Shaping a nanobody against a halobacterial short-chain dehydrogenase/reductase

How can a protein hold on to a surface where acids, bases and greasy side chains lie close together? That is the problem posed by our target, a short-chain dehydrogenase/reductase from Halobacteria. Covering its nonpolar patches also means coming near its charges, which are costly to strip of water unless they find partners. Nothing here has been made or assayed, so every structure and binding outcome is a computed prediction.

The target sequence: MDLDNRTAVVTGAATGIGRAIALELAEKGANVVVGDVTEEPTLEWEGDQTTVERVRAVGPEARFVETDVSDSDDATVLVDSAASEFGGVDILVNNAGVTTDGAVDETSLEEWRRVQSVNVDGIYHCSRAAAPHLRENDSGRIINIASQRGLLGGATDRKAAYCASKGAAVQLSRQMAVDYGPDSITVNAICPGPVESNMTDLAEEETFIRDNIVTPYIGRPEDIGHVAAFLASDEARYITGHALVVDGGYLVT

The starting binder, a nanobody of 122 residues: EVQLQASGGGLVQAGGSLRLSCAASGSSIAFYELAWYRQSPGKERELVAKSFLGVTTYADSVKGRFTISNDAAKNTVDLQMNSLKPEDTAVYYCNAVSAWDGAGFDSDVDVWGQGTQVTVSS

Predicted starting complex, target first:
Amino acid sequence: MDLDNRTAVVTGAATGIGRAIALELAEKGANVVVGDVTEEPTLEWEGDQTTVERVRAVGPEARFVETDVSDSDDATVLVDSAASEFGGVDILVNNAGVTTDGAVDETSLEEWRRVQSVNVDGIYHCSRAAAPHLRENDSGRIINIASQRGLLGGATDRKAAYCASKGAAVQLSRQMAVDYGPDSITVNAICPGPVESNMTDLAEEETFIRDNIVTPYIGRPEDIGHVAAFLASDEARYITGHALVVDGGYLVT
Amino acid sequence: EVQLQASGGGLVQAGGSLRLSCAASGSSIAFYELAWYRQSPGKERELVAKSFLGVTTYADSVKGRFTISNDAAKNTVDLQMNSLKPEDTAVYYCNAVSAWDGAGFDSDVDVWGQGTQVTVSS
């Protein structure tokens, strides 16, 4: 899967899943523009190297643009910077997202709106800005990072605003696929299941895996990155409007 | 990963003011829901104020008197406490909970700073 000379914009890419996506696209030859509220990674194994530094180490060019995706102007600056610096935008990955706890009646209106403003409106703002640039290509790609929580509710916690926002991401991906298909742009959602984060208790992790996941291991951010790189490639040109679950079998049990 | 250091406690007369500060290291506060809690002797720890990405929530007992604020450049979250009452006497704790989507299989960051004593004399 060769992405040489392509330009990708990845939101929420300072750390975690977004960082892993950015790195995998770069391994395939893409230049990457990292959009996030800060450049600093948060996961222990990531250390203090920025995503931009890691992309440049494998060869392609990279740039960081400080971005709150809930702000329409920030999203426009992010996308236009990528187009200006690298001559266009071929791939948009909408990964930036936030979560909060609570049932519907435990979530304030302001918290509810804040979650939607990032997780839903962020896709809208970035995709709206990117669409003119993606139309200039015959292989444009939009990849929306949703969640298994966009497909089913969670039994072990209350996250109503989050689940609603990820369901919106899934269905928005389908409609955008219909709308942009005539422009040779594919639009897909990735629905991650449990993915490794900072771990402080190996026994708790083992219990979680045993009780909830079909594979004998939890997912890693690069498991999502590999899938995103495939969906961005020419080999995936006939996949659009799909909600691809990457969850170690979490949802089939 | 993220580490929190609370400071600014002390002794103050009723009606006075005090500013608590919580310095974060190891990660940016931009990725977290940040909160101040307090605990009086013999009582459970209670929420005082929280900030979820700019959305603030306050306990009824402090509303209008306390203000939570974030400073991303200094990587701090502060609690400005005005019109202090003896009932505000407690150990105050700052807390960070991951707000970032895709951080892991649980809410794996739920970190507490060391407490700082606030004593309000009548």

Numbering runs sequentially along each chain, without an antibody scheme. Each step mutates the parent sequence, meaning the best binder so far.

Step 1. Problem: Is F52→D, in CDR2, expected to enhance or reduce affinity? Solution: It is expected to reduce it greatly, and the parent sequence stays. The binder's F52 rests against target V98, T99, T100, E111, R114 and V115, whereas the aspartate variant cannot be placed reliably. Presumably a small acid fills this space poorly and is unwelcome beside target E111.

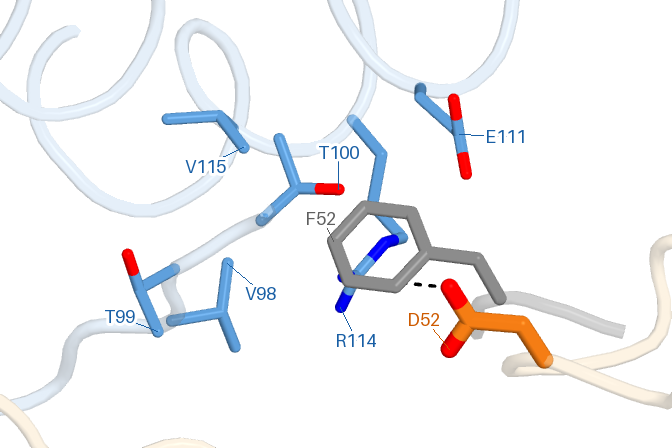
F52→D by target V98, T99, T100, E111, R114 and V115, with the old side chain gray, the new one orange and target residues blue. These views use one predicted model apiece and draw its polar contacts as dashes; the text goes by what most predictions agree on, which may be fewer bonds.

Step 2. Problem: Can the A30→F variant, altered in CDR1, out-bind the parent sequence? Solution: No, it is predicted to fall short and is set aside. Alanine grazes target V37 and T38, and the ring settles against V37. Elsewhere, binder D106 pairs with target R149 but nears the like-charged D157, and binder F105 leaves target E205. The added bulk may shift the fit unhelpfully.

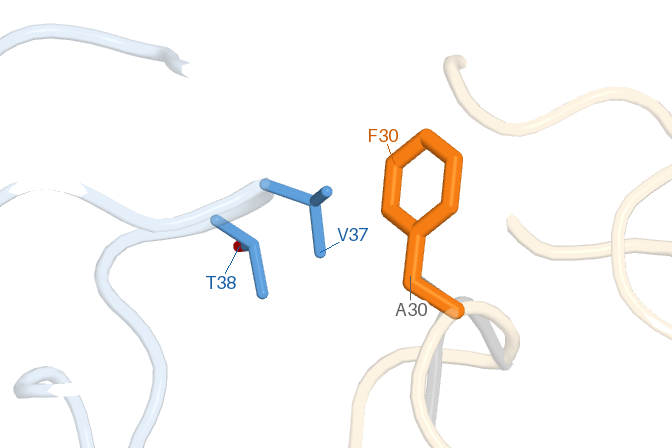
A30→F beside target V37 and T38.

Step 3. Problem: If the S107→L variant were made, changing CDR3, would it lose grip on the target? Solution: No, its grip is predicted to tighten. Serine has no lasting partner, while leucine lies against target M199 and F208. Covering these nonpolar side chains plausibly outweighs the contact that binder F105 loses with target E205. The variant becomes the parent sequence.

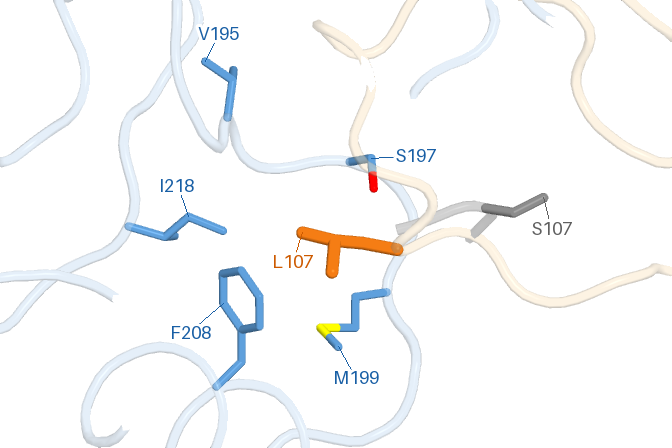
S107→L among target V195, S197, M199, F208 and I218, with the old binder overlaid on the new pose.

Step 4. Problem: Would you estimate that F105→Y, in CDR3, improves, impairs or maintains binding? Solution: It likely maintains it, so the parent sequence stands. Phenylalanine leans on target P194, F208 and Y250, but tyrosine finds no stable contact. Binder A103 leaves target P192, while binder E33 gains a hydrogen bond to target T100. These contacts do not readily explain the tie.

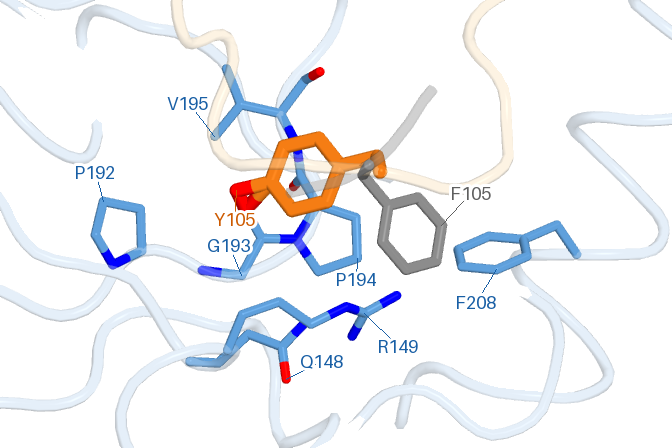
F105→Y near target Q148, R149, P192, G193, P194, V195 and F208.

Step 5. Problem: Would the D106→F variant, altered in CDR3, bind better or worse than the parent sequence? Solution: Neither; it is predicted to bind about the same and is not kept. Aspartate forms a salt bridge with target K159 but sits near a like charge. The ring gives up both and meets target P194, while binder A103 and F105 slip from target P192 and F208, respectively. Gains and losses seem to cancel.

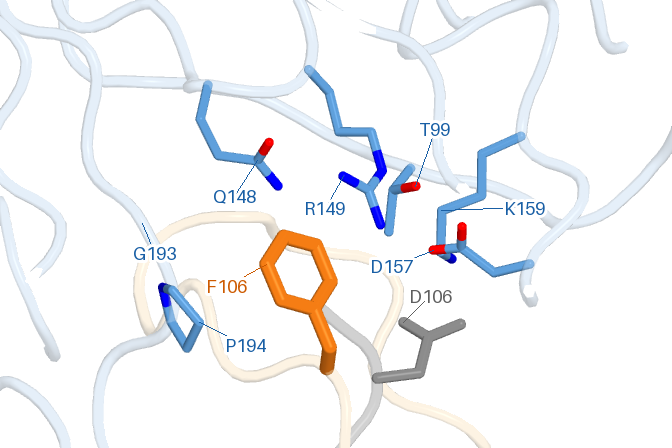
D106→F near target T99, Q148, R149, D157, K159, G193 and P194.

Step 6. Problem: Is A103→L, in CDR3, expected to enhance or reduce affinity? Solution: It is expected to do neither, and alanine stays. Alanine touches target P192, whereas leucine lies against target S197. Binder F52 also loses target E111, and binder L107 loses target M199. The larger side chain appears to relocate contacts without improving the fit.

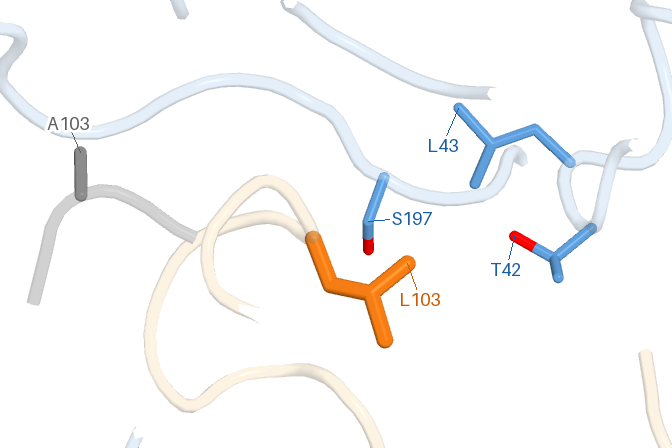
A103→L near target T42, L43 and S197, with the old binder overlaid on the new pose.

Step 7. Problem: Can the L107→Y variant out-bind the parent sequence? Solution: No, the prediction is a tie, and leucine is retained. Tyrosine keeps the contacts with target M199 and F208 and adds target E204, while binder D101 gains target V98. Covering the nonpolar patch seems to be what counts, and leucine already does that.

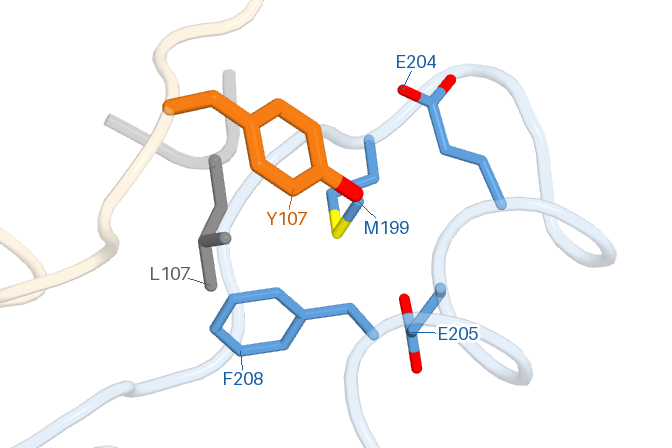
L107→Y beside target M199, E204, E205 and F208, with the old binder overlaid on the new pose.

Step 8. Problem: If the D106→E variant were made, would it lose grip on the target? Solution: No, the modelled grip tightens, giving a new parent sequence. In place of aspartate's salt bridge to target K159, glutamate pairs with target R149, hydrogen-bonds to Q148 and rests against F208. The loop resettles too: binder A103 trades target P192 for a backbone hydrogen bond with V195, and binder F105 leaves target P194 and F208. The extra methylene probably lets one residue combine charge pairing with packing.

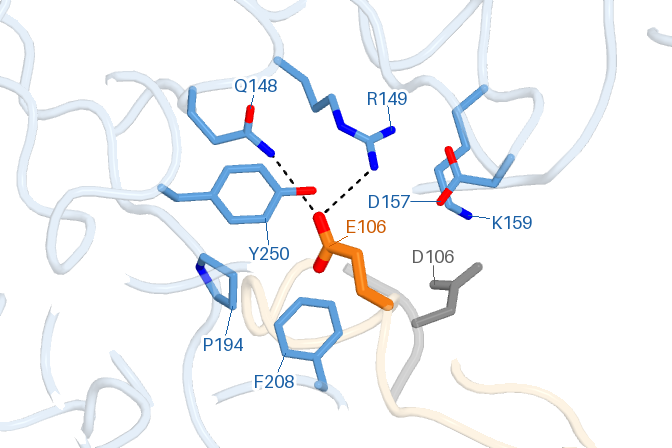
D106→E among target Q148, R149, D157, K159, P194, F208 and Y250.

Step 9. Problem: Would you estimate that Y32→A, in CDR1, improves, impairs or maintains binding? Solution: It likely impairs it, so tyrosine stays. Tyrosine only brushes target M199, and alanine has no persistent contact. Binder V111 also loses target M199. So little direct contact hardly explains the decline; the ring may help support the binder's own loops.

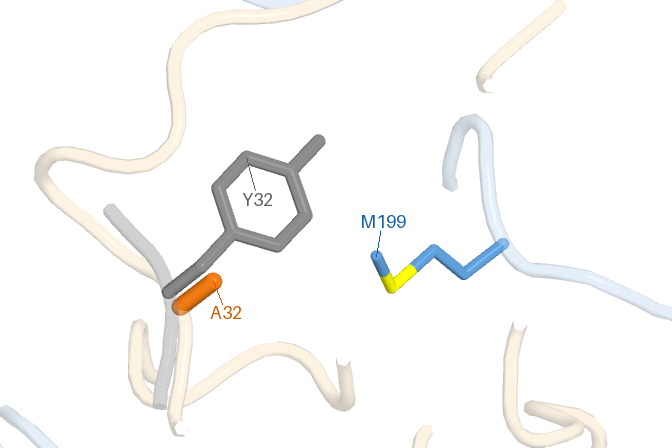
Y32→A near target M199.

Step 10. Problem: Would the D101→F variant, altered in CDR3, bind better or worse than the parent sequence? Solution: Far worse, by prediction, and it is discarded. Binder D101 forms a salt bridge with target K166, hydrogen-bonds to Y162 and the backbone of G97, and nestles against V98. With phenylalanine, no trustworthy binding arrangement emerges. The ring can replace none of the carboxylate's bonds and is probably too large for this polar spot.

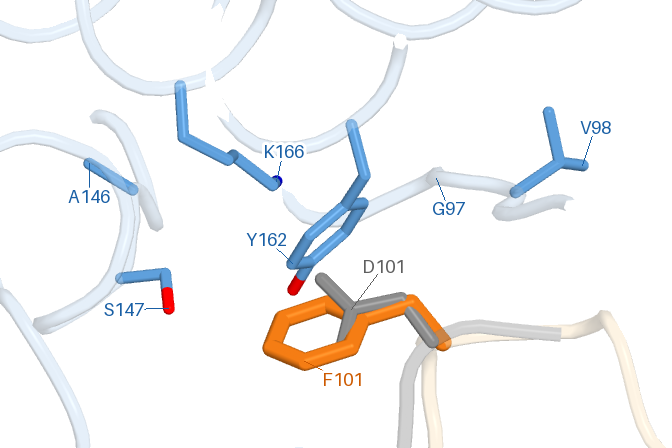
D101→F among target G97, V98, A146, S147, Y162 and K166.

Step 11. Problem: Is E33→N + F105→Y, spanning CDR1 and CDR3, expected to enhance or reduce affinity? Solution: It is expected to enhance it, and both mutations enter the parent sequence. Asparagine keeps glutamate's hydrogen bond to target T100, adds one to the backbone of T99, and removes a negative charge near target E111. F105 lies against target R149, K159 and Y162. Tyrosine keeps R149 and Y162, adds Q148, G193 and P194, and hydrogen-bonds to S147 and the backbone of P192. Binder E106 swaps its hydrogen bond from target Q148 to T156. Neither mutation can claim the credit: E33→N is not tried alone, and F105→Y alone ties in step 4, on a different parent sequence.

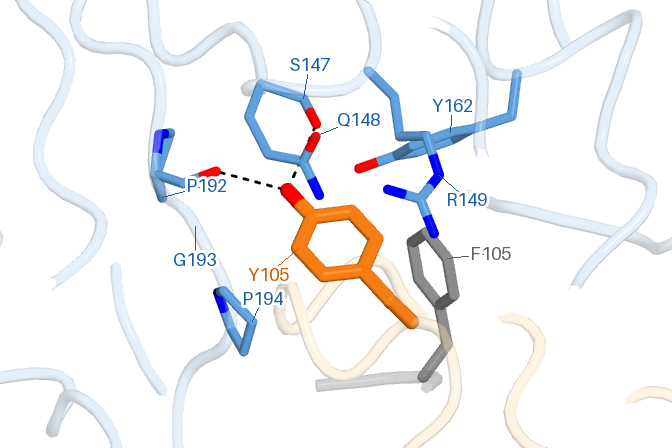
F105→Y among target S147, Q148, R149, Y162, P192, G193 and P194.

Step 12. Problem: Can the V55→K variant, altered in CDR2, out-bind the parent sequence? Solution: No, it is predicted to fall far short, and valine stays. Valine sits against target E110, E111 and R114, but the lysine variant has no dependable modelled position. Nearby acids might seem to invite a positive charge, yet charged side chains also have nonpolar stems, and valine may be resting on those.

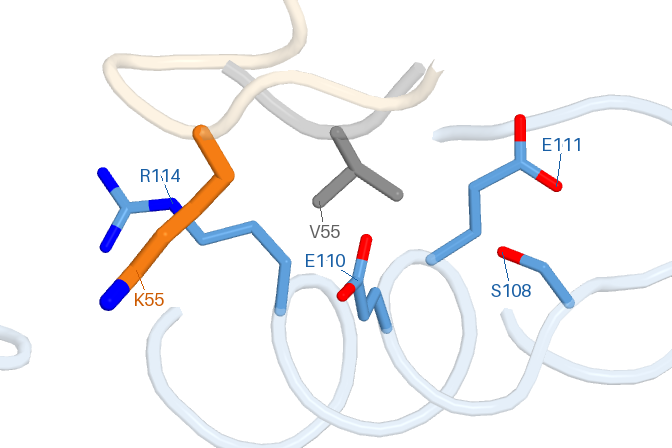
V55→K beside target S108, E110, E111 and R114.

Step 13. Problem: If the Y105→A + E106→I variant were made, would it lose grip on the target? Solution: Yes, its grip is predicted to loosen greatly, and neither mutation is kept. Alanine retains none of tyrosine's packing or hydrogen bonds. Isoleucine still touches target F208 but forfeits the salt bridge to R149 and the hydrogen bond to T156. Losing this network probably explains the fall, though the blame cannot be divided between the mutations.

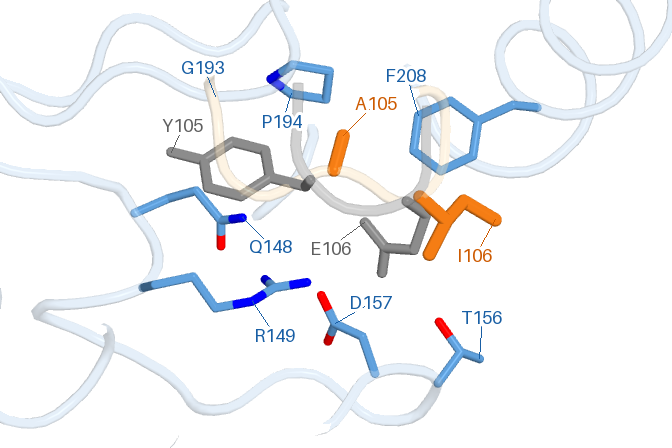
Y105→A + E106→I near target Q148, R149, T156, D157, G193, P194 and F208.

Step 14. Problem: Would you estimate that V55→Q improves, impairs or maintains binding? Solution: It likely impairs it severely, so the parent sequence holds. Valine's fit against target E110, E111 and R114 again gives way to an uncertain placement. Glutamine is neutral, so charge alone cannot explain both failures here. The position seems to favor a compact, nonpolar side chain over a long, polar one.

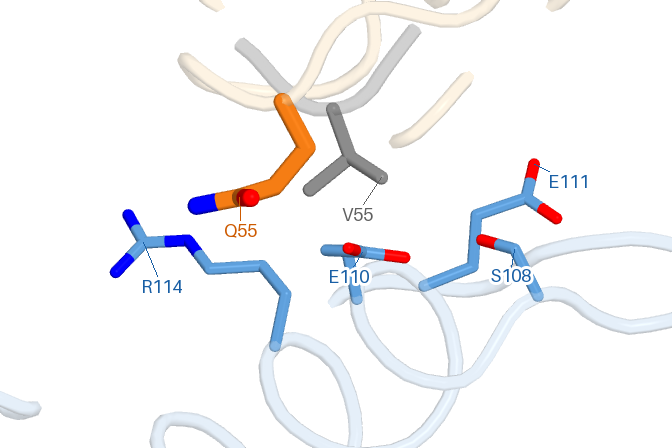
V55→Q beside target S108, E110, E111 and R114.

Step 15. Problem: Would the V109→T variant, altered in CDR3, bind better or worse than the parent sequence? Solution: Worse, according to the prediction, and valine is retained. Valine lightly touches target M199 and E204, and threonine only M199. Farther off, binder E1 loses target E44 and binder N33 stops packing against target T100, though binder Y105 and E106 gain contacts. These scattered changes offer no clear cause.

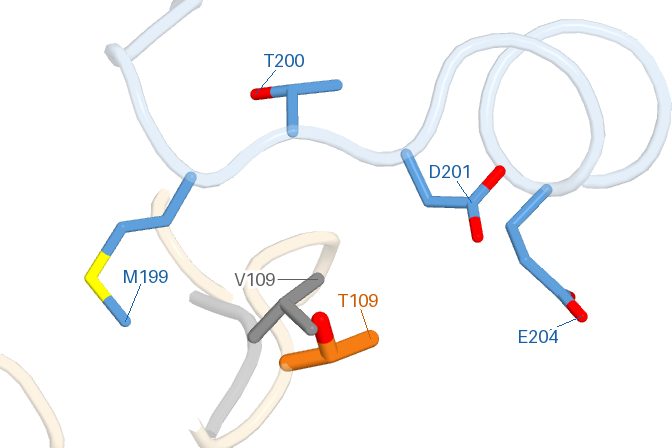
V109→T near target M199, T200, D201 and E204.

Step 16. Problem: Is G102→F, in CDR3, expected to enhance or reduce affinity? Solution: It is expected to reduce it sharply, and glycine stays. Glycine just skims target I17 and V195. Phenylalanine reaches target T15 and T42 and makes a backbone hydrogen bond with I17. However, binder D101 loses target V98, and binder Y105 loses its hydrogen bond to target S147. The ring probably wins its contacts by displacing the loop around it.

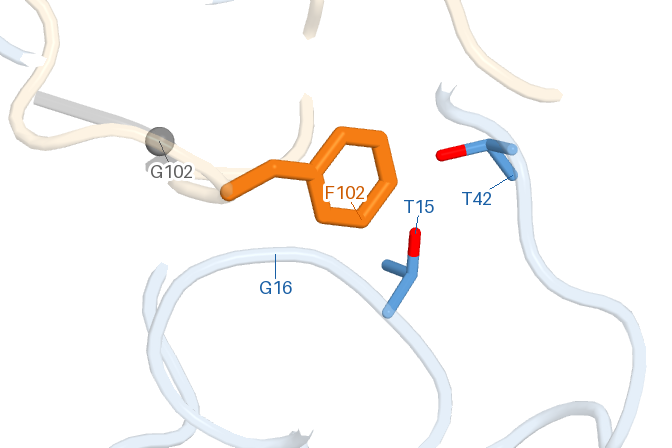
G102→F near target T15, G16 and T42.

The best design overall is that of step 11, carrying E33→N + F105→Y + D106→E + S107→L. It is predicted to bind far better than the starting nanobody, with moderate confidence in the modelled interface.

Its sequence: EVQLQASGGGLVQAGGSLRLSCAASGSSIAFYNLAWYRQSPGKERELVAKSFLGVTTYADSVKGRFTISNDAAKNTVDLQMNSLKPEDTAVYYCNAVSAWDGAGYELDVDVWGQGTQVTVSS

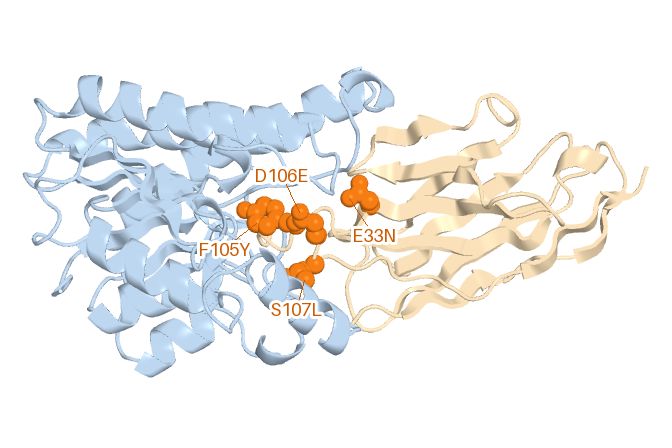
The final complex, with the target pale blue, the binder pale orange and the side chains that differ from the start as orange spheres.

What, then, does this target want? In CDR2, the predictions favor aromatic F52 over the target patch around V98 and V115, with compact V55 against target E110, E111 and R114. In CDR3, they favor acidic D101 facing target Y162 and K166, the longer acid E106 reaching target R149, and leucine or tyrosine at 107 covering target F208. As a pair, they favor neutral N33 by target T99 and T100 and hydrogen-bonding Y105 by target S147 and P192.

They disfavor an acid at binder position 52, long polar side chains at 55, bulky rings at 30, 101 and 102, and stripping the polar groups from 105 and 106 together. Binder Y32 and V109 are also best preserved, although they make little contact with the target.